# Designing a minibinder against a Eubacteriales response regulator

This site asks a binder to deal with several kinds of chemistry at once. The target, a response regulator from Eubacteriales (possibly just one domain of it), presents aromatic and aliphatic side chains alongside charged residues and polar backbone groups. Covering the nonpolar surface is generally favorable, but any polar group that loses its water along the way needs a new partner.

Target sequence: MVRIVIYGEHAEETDGLEMMLRAILTEKQRWPVIHTYIGNLENYLHFVRGNPYLIMLVSARGEKGAQIVQRIRENNPAASLIWLSDEKNALEFWKLHANAFGLFPPEREQLEEVLTDCLSRTERRR

Starting minibinder, 68 residues: MRFMKILVKNPTPDTEEAVDKARRSEGIELSENKFLYFVDYKGKRYIYLVEIKEEAINVTLLKIIDLN

Computed backbone of the complex, before any changes:
């Protein structure tokens, strides 16, 4: 069972991401468990802590967004991390060991490609 | 397009693991957007040049040193 954990600051962005993920995964005949956290970083950190088999999809913008992702990576160094932001920050993408880094909103085909890679990587680690 | 790419020059069978390990280290800053990494993996030392670009990260394997 695939577990995808979304973090975002606002419902409208997380709702859009959840809809896109469900469309992609339904087309692939997969039914993952999707957990969505809106604005409550501490609850998100607690939920993801130490579990290497998650796929973390994080919408976090600006300098605050980089700090949020840094905290997430400190609590979970191993799980797949997809980071969506309002501007590209190649240095932070590199240093935070993110599996993918892109602009919000993502294009469906590109998110599908990234998600497929994350699923494959997660399954190999079991 | 909307996702950043990591582009590897001179890849090896160990590239995924070696580059992953390099990312977890501080590296040596050569300039604002250019870093040098020395990473030890499975008895070898890999030397990578990492260049940060707007749309991509270029990772170039410069040398492999056997550690015996």
């Amino acid at each position: 069972m695939v577990r995808i954990v979304i973090y975002g600051e606002h419902a409208e962005e997380t709702d859009g991401l959840e809809m896109m993920l469900r469309a992609i995964l339904t087309e692939k005949q997969r039914w993952p468990v999707i957990h969505t956290y809106i604005g409550n970083l501490e609850n998100y950190l607690h939920f993801v802590r130490g579990n290497p088999y998650l796929i973390m999809l994080v919408s976090a913008r600006g300098e605050k967004g980089a700090q949020i992702v840094q905290r997430i990576r400190e609590n979970n160094p191993a799980a797949s991390l997809i980071w969506l932001s309002d501007e590209k920050n190649a240095l932070e993408f590199w240093k935070l060991h993110a599996n993918a880094f892109g602009l919000f909103p993502p294009e469906r085909e590109q998110l599908e490609e990234v998600l497929t890679d994350c699923l494959s990587r997660t399954e190999r680690r079991r | 397009m909307r996702f950043m790419k990591i582009l590897v020059k001179n890849p090896t069978p160990d590239t995924e693991e070696a580059v992953d390990k390099a990312r977890r280290s501080e590296g040596i800053e050569l300039s604002e957007n250019k870093f040098l990494y020395f990473v030890d993996y499975k008895g070898k030392r890999y030397i990578y040049l990492v260049e940060i670009k707007e749309e991509a990260i270029n990772v170039t394997l410069l040398k492999i040193i056997d550690l015996n």

All structures and changes in binding here come from computation, with nothing measured. Each mutant is made from the best design so far, called the template, and is compared with it. Substitutions always refer to the binder.

## 1. R24A

R24A is expected to help. In the template, R24 on the binder's first helix lies against target H97 and hydrogen-bonds to it, whereas alanine only grazes that residue. Elsewhere, binder D20 gains a salt bridge to target R121, and binder M4 picks up target N89. Removing the arginine may free the nearby aspartate to pair with the target. This mutant becomes the template.

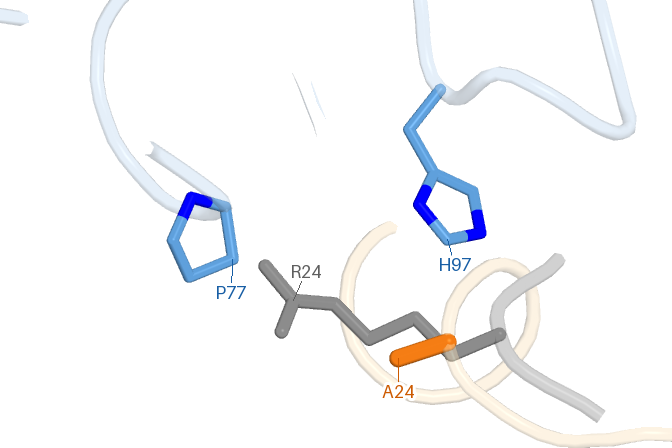
R24A near target P77 and H97, with the old side chain in gray, the new one in orange and target residues in blue. Here and below, any dashes link polar atoms that lie close in one sampled model; the discussion ignores those that don't recur across predictions.

## 2. F35R

Predicted affinity is lower with F35R. The phenylalanine, on the binder's third strand, rests against target L91 and K95. Arginine gives up that packing and puts a positive charge close to K95. Lost nonpolar contact and repulsion probably both contribute, and the template keeps F35.

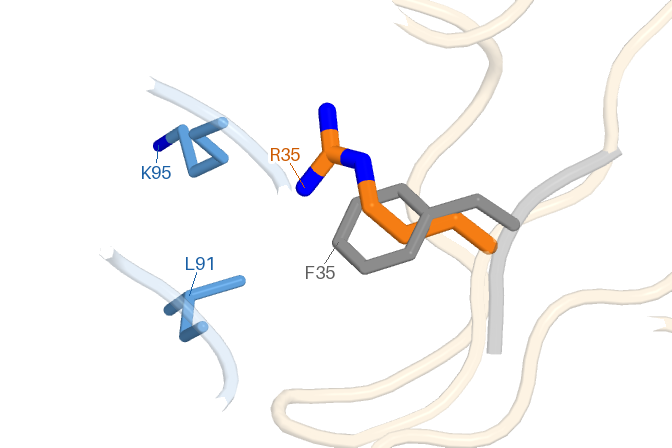
F35R beside target L91 and K95.

## 3. R23N

R23N is far inferior by the score. From the first helix, binder R23 hydrogen-bonds to the backbone of target F93, W94 and A98 while lying against W94 and H97. Asparagine still touches those last two, and its backbone bonds to H97, but the arginine's network is gone. The salt bridge from binder E16 to target R121 also disappears. Asparagine seems too short to replace a guanidinium group that can reach several backbone carbonyls at once, so R23 stays.

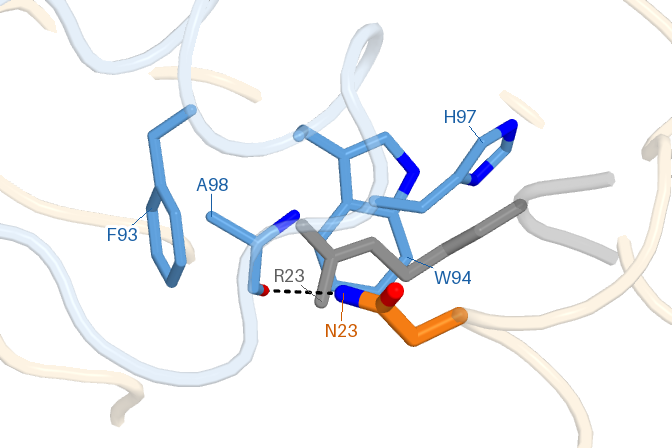
R23N with target F93, W94, H97 and A98.

## 4. D20Y+A56I

Together, D20Y+A56I are expected to hurt. On the first helix, tyrosine trades the aspartate's salt bridge to target R121 for contact with target H97 and a hydrogen bond to the backbone of target P77. On the fifth strand, binder A56 only brushes target A90, and isoleucine finds no lasting partner. The missing charge pair is a plausible cause, but this mutant cannot separate the substitutions. Neither is kept.

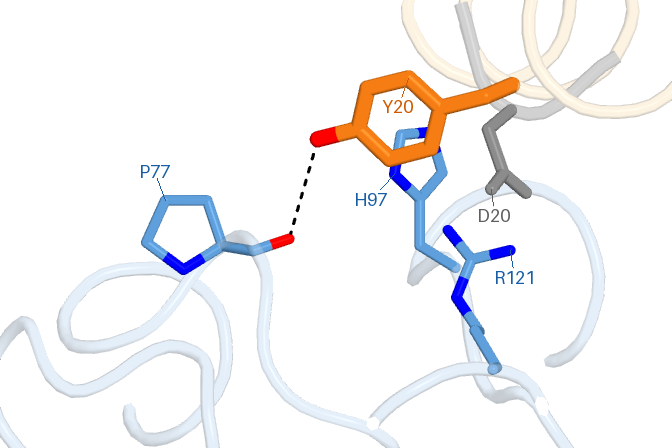
D20Y with target P77, H97 and R121.

## 5. D20F

D20F is inferior to the template by the score. Phenylalanine also settles against target H97 at the expense of the salt bridge to R121, this time with no second substitution involved. Both aromatic replacements fit the idea that an acid near the target's arginines is worth more than a ring against its histidine. The template retains D20.

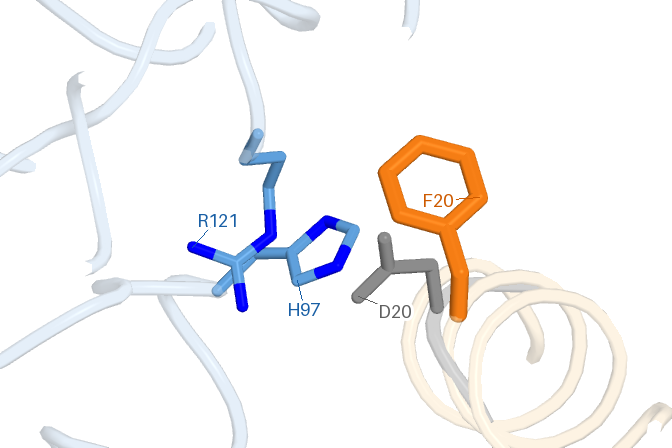
D20F with target H97 and R121.

## 6. V19L

With V19L, predicted affinity is much lower. Binder V19, on the first helix, sits against target W94, yet the larger leucine hardly reaches that ring. The binder's N-terminal loop shifts too: M1 loses its backbone hydrogen bond to target K88, and R2 loses its packing with target L103. Leucine branches farther from the backbone than valine does, and that shape may fit poorly here. The mutant is dropped.

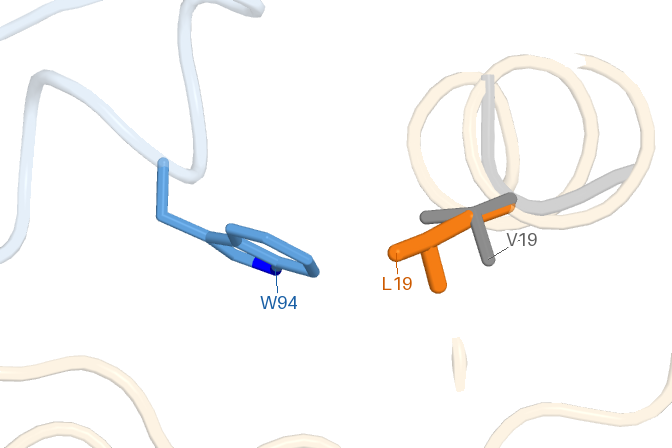
V19L next to target W94.

## 7. M4Y+Y37V

M4Y+Y37V is expected to hurt badly. In the N-terminal loop, tyrosine at position 4 preserves methionine's backbone pairing with target F101 and its contacts with A90, F93 and F101, but lets go of K88 and N89. On the third strand, binder Y37 both touches and hydrogen-bonds to target W94, and valine does neither. Either loss could matter, and the pair is not carried forward.

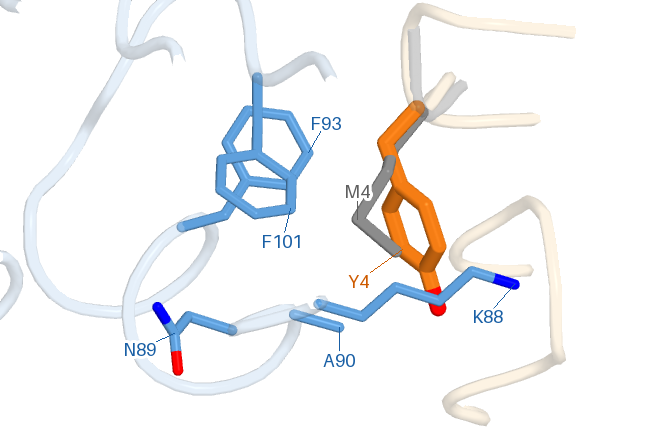
M4Y, from the double mutant, with target K88, N89, A90, F93 and F101.

## 8. M4Y

On its own, M4Y is far inferior by the score. Tyrosine keeps all of methionine's partners except target N89, but its neighbors suffer: binder M1 loses its bond to target K88, and binder R2 no longer lies against target L103. A rigid ring may unsettle a loop that flexible methionine suits. M4Y is therefore enough for a large penalty, which leaves the cost of Y37V unknown. M4 stays.

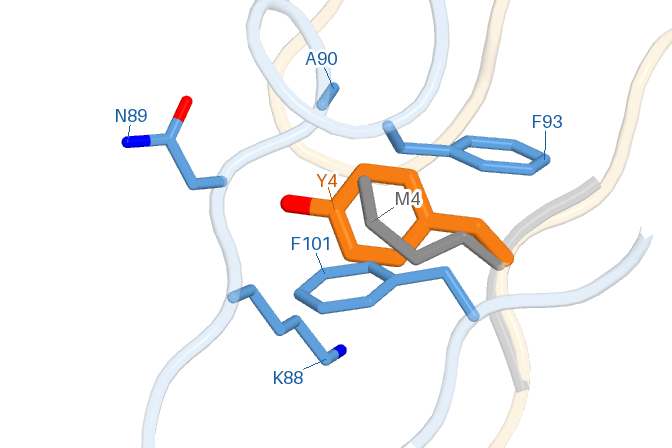
M4Y alone, with target K88, N89, A90, F93 and F101.

## 9. A24L

A24L lowers predicted affinity. Like alanine, leucine at this helix position makes only glancing contact with target H97, and the one change elsewhere is that binder M4 leaves target N89. The contacts do not really explain the result, though the extra nonpolar bulk appears to gain nothing. Alanine is retained.

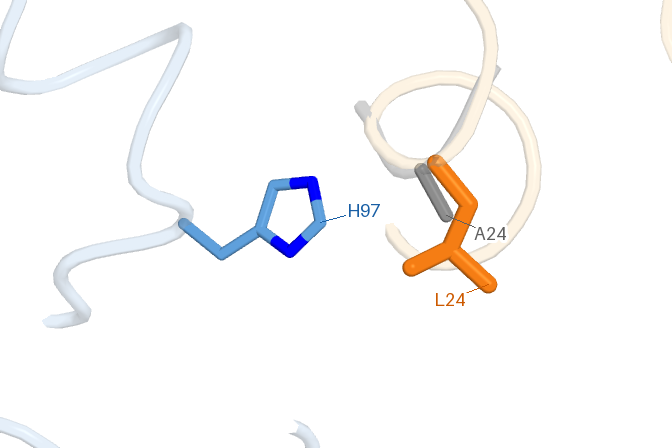
A24L beside target H97.

## 10. R2Y

R2Y is expected to hurt. Binder R2 ties the N-terminal loop to the target by pairing backbone to backbone with L103, hydrogen-bonding to the P105 backbone and bonding through its own backbone to Q110. It also lies along target L103, P106 and E107. Tyrosine merely skims the surface and keeps none of these bonds. Since even the backbone interactions go, the ring probably displaces this stretch of the loop. The template is unchanged.

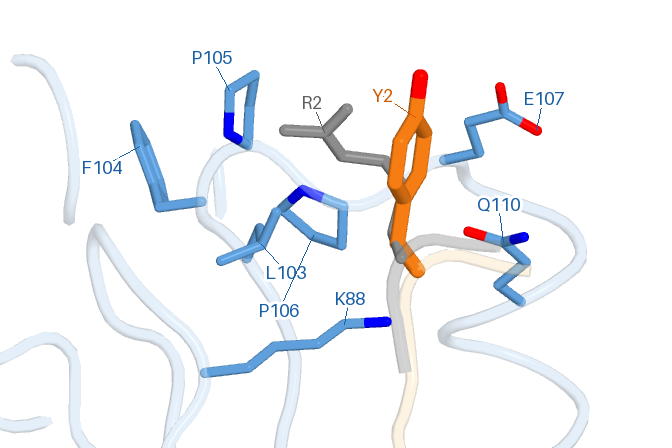
R2Y with target K88, L103, F104, P105, P106, E107 and Q110.

## 11. R23H+I57L

Predicted affinity is far lower for R23H+I57L. Histidine keeps the hydrogen bond to the backbone of target W94 and adds one from its own backbone to H97, but misses those to F93 and A98. On the fifth strand, leucine holds on to target F93 and W94 while losing A90. The binder's N-terminal loop sheds hydrogen bonds as well. The resemblance to R23N suggests that losing arginine matters, although I57L may share the blame. Neither substitution is adopted.

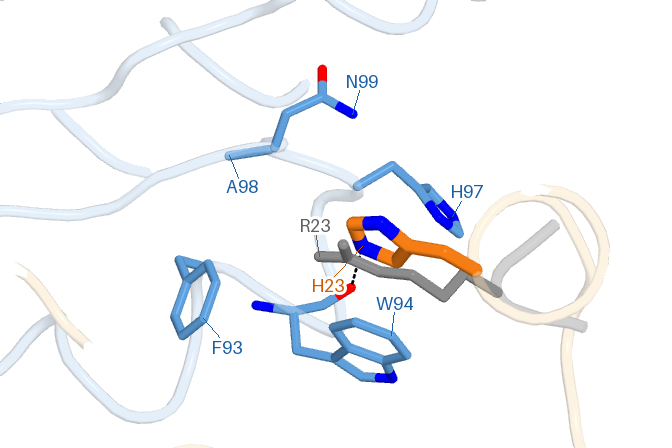
R23H with target F93, W94, H97, A98 and N99.

## 12. V19E

By the score, V19E is greatly inferior. Glutamate replaces valine's nonpolar contact with target W94 with a hydrogen bond, and the interface rearranges. Binder R23 and S25 gain contact with target K95, while binder R2 loses its bonds to the backbone of target L103 and P105. The new bonds probably cannot repay the cost of partly burying a carboxylate and loosening the loop. The mutant is set aside.

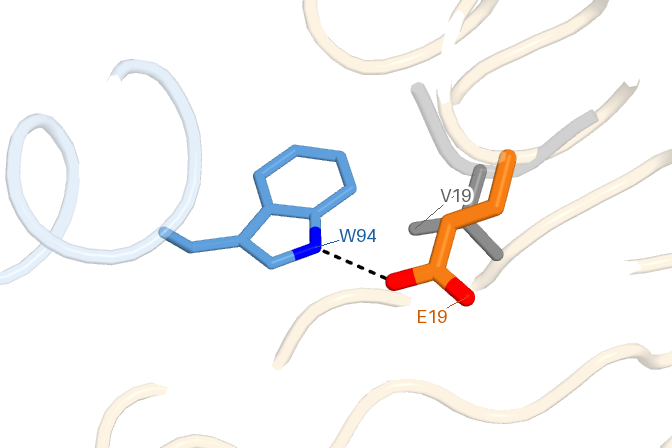
V19E near target W94, with the old binder laid onto the new pose.

## 13. F3Y+M4D

F3Y+M4D is expected to hurt severely. In the template, binder F3 nestles among target L84, A100, F101, G102, P106, Q110, L111 and V114, while binder M4 covers the adjoining patch around target F93. The mutant cannot be placed reliably on the target, so its contacts are unknown. A hydroxyl in a largely nonpolar pocket and a charge in place of methionine could each be costly. Both original residues stay.

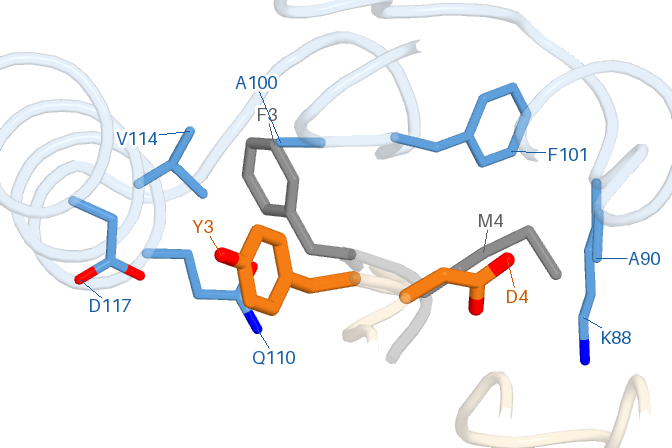
F3Y+M4D with target K88, A90, A100, F101, Q110, V114 and D117.

## 14. R2N+M4E

R2N+M4E has lower predicted affinity than the template. Asparagine preserves arginine's hydrogen bonds to target L103, P105 and Q110, but not its packing along L103, P106 and E107. Glutamate keeps most of methionine's contacts, including the backbone pairing with target F101, while bringing a charge to an aromatic patch. The loop's hydrogen bonds alone thus seem insufficient, though the cost cannot be assigned to either substitution. The pair is discarded.

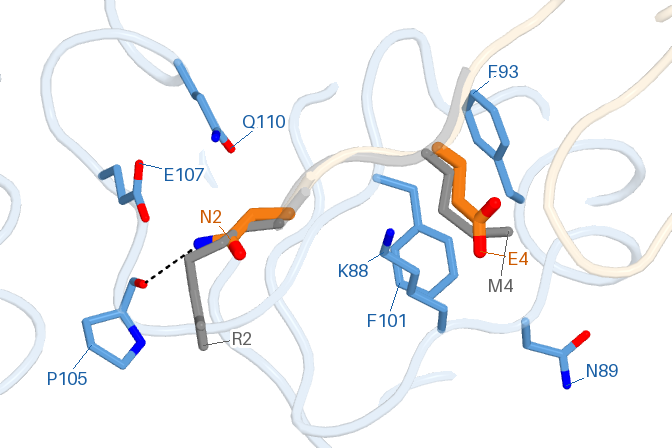
R2N+M4E with target K88, N89, F93, F101, P105, E107 and Q110.

## 15. V50E+A56V

V50E+A56V is far inferior by the score. Binder V50, on the fourth strand, is one of the nonpolar residues around target W94, whereas binder A56 sits at the fringe near target A90. No trustworthy bound arrangement emerges for the mutant. A charge beside the tryptophan is the likelier problem, by analogy with V19E, but A56V is not tested alone. The template stands.

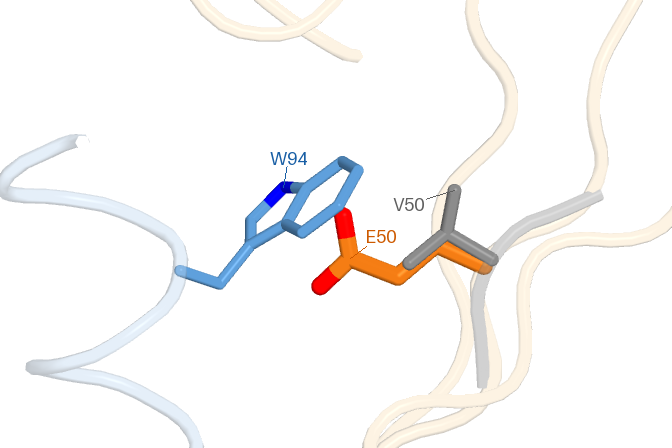
V50E near target W94, with the mutant laid onto the template's pose.

## 16. V19I+K53Y

V19I+K53Y is superior by the score. Isoleucine rests against target W94 as valine does, and on the fourth strand tyrosine stays as marginal to target A90 as lysine is. Isoleucine adds a carbon while keeping valine's branch next to the backbone, so it may fill space that leucine approaches badly. Still, the contacts at these positions do not explain the gain, and neither substitution can take sole credit. Both enter the template.

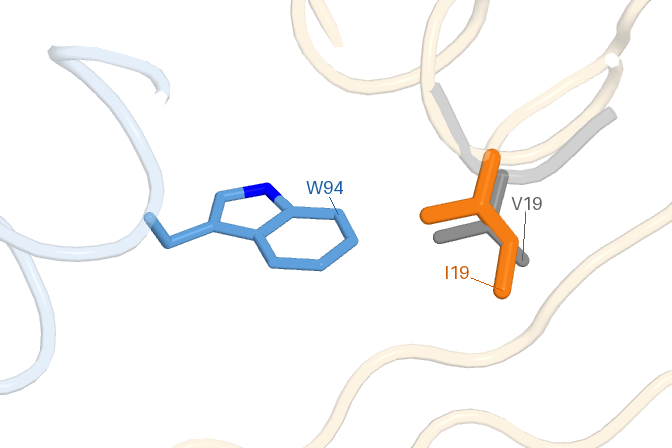
V19I next to target W94.

## 17. V59L

V59L is expected to hurt a great deal. On the binder's fifth strand, valine and leucine both touch target W94, so the contacts offer no explanation. The longer side chain might crowd the tryptophan or the binder's own core. V59 is kept.

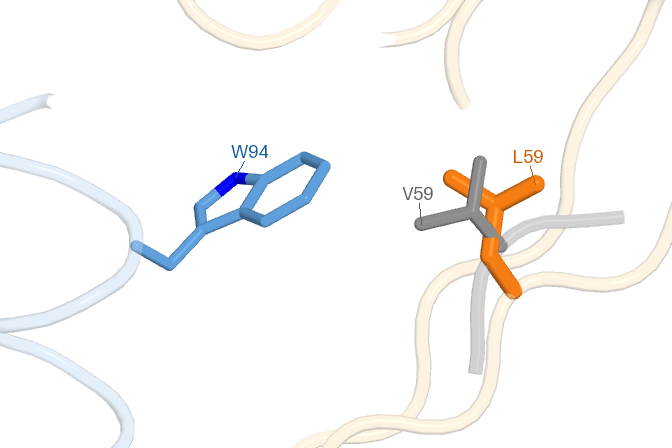
V59L next to target W94.

## The final design and what this target wants

The best design overall is R24A+V19I+K53Y, with higher predicted affinity than the start and a confidently modelled interface.

Final sequence: MRFMKILVKNPTPDTEEAIDKARASEGIELSENKFLYFVDYKGKRYIYLVEIYEEAINVTLLKIIDLN

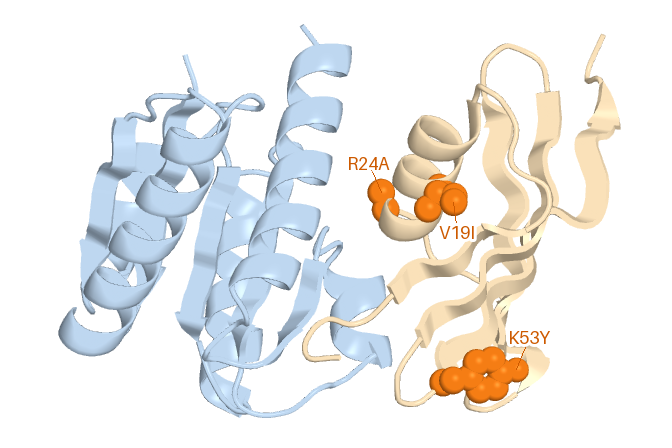
The final complex, with the target in pale blue, the binder in pale orange and the side chains that differ from the start as orange spheres.

The predictions favor a snug, uncharged enclosure for target W94, built from binder I6, I19, V50, I57 and V59, with Y37 adding a hydrogen bond. Shape appears to matter as much as hydrophobicity: β-branched residues are preferred to leucine at positions 19 and 59, and mutants that put glutamate at 19 or 50 fare very poorly.

They also favor an N-terminal loop that pairs with the backbone of target F101 and L103. The preferred binder residues are a long arginine at 2, phenylalanine in the nonpolar pocket at 3 and flexible methionine at 4. Tyrosine is disfavored at 2 and 4, as are the double mutants with an acid at 4.

On the binder's first helix, the models prefer arginine at 23 to reach the target backbone, and small alanine over arginine or leucine at 24. Aspartate is favored over aromatic residues at 20. In the final model it pairs with target R125 and hydrogen-bonds to H97, while binder E16 pairs with target R121 and R124. Binder K5 and E55 add salt bridges to target E113 and K88, respectively, though positions 5, 16 and 55 are untested. At binder position 35, the predictions favor keeping phenylalanine against target L91 and avoiding a positive charge beside target K95.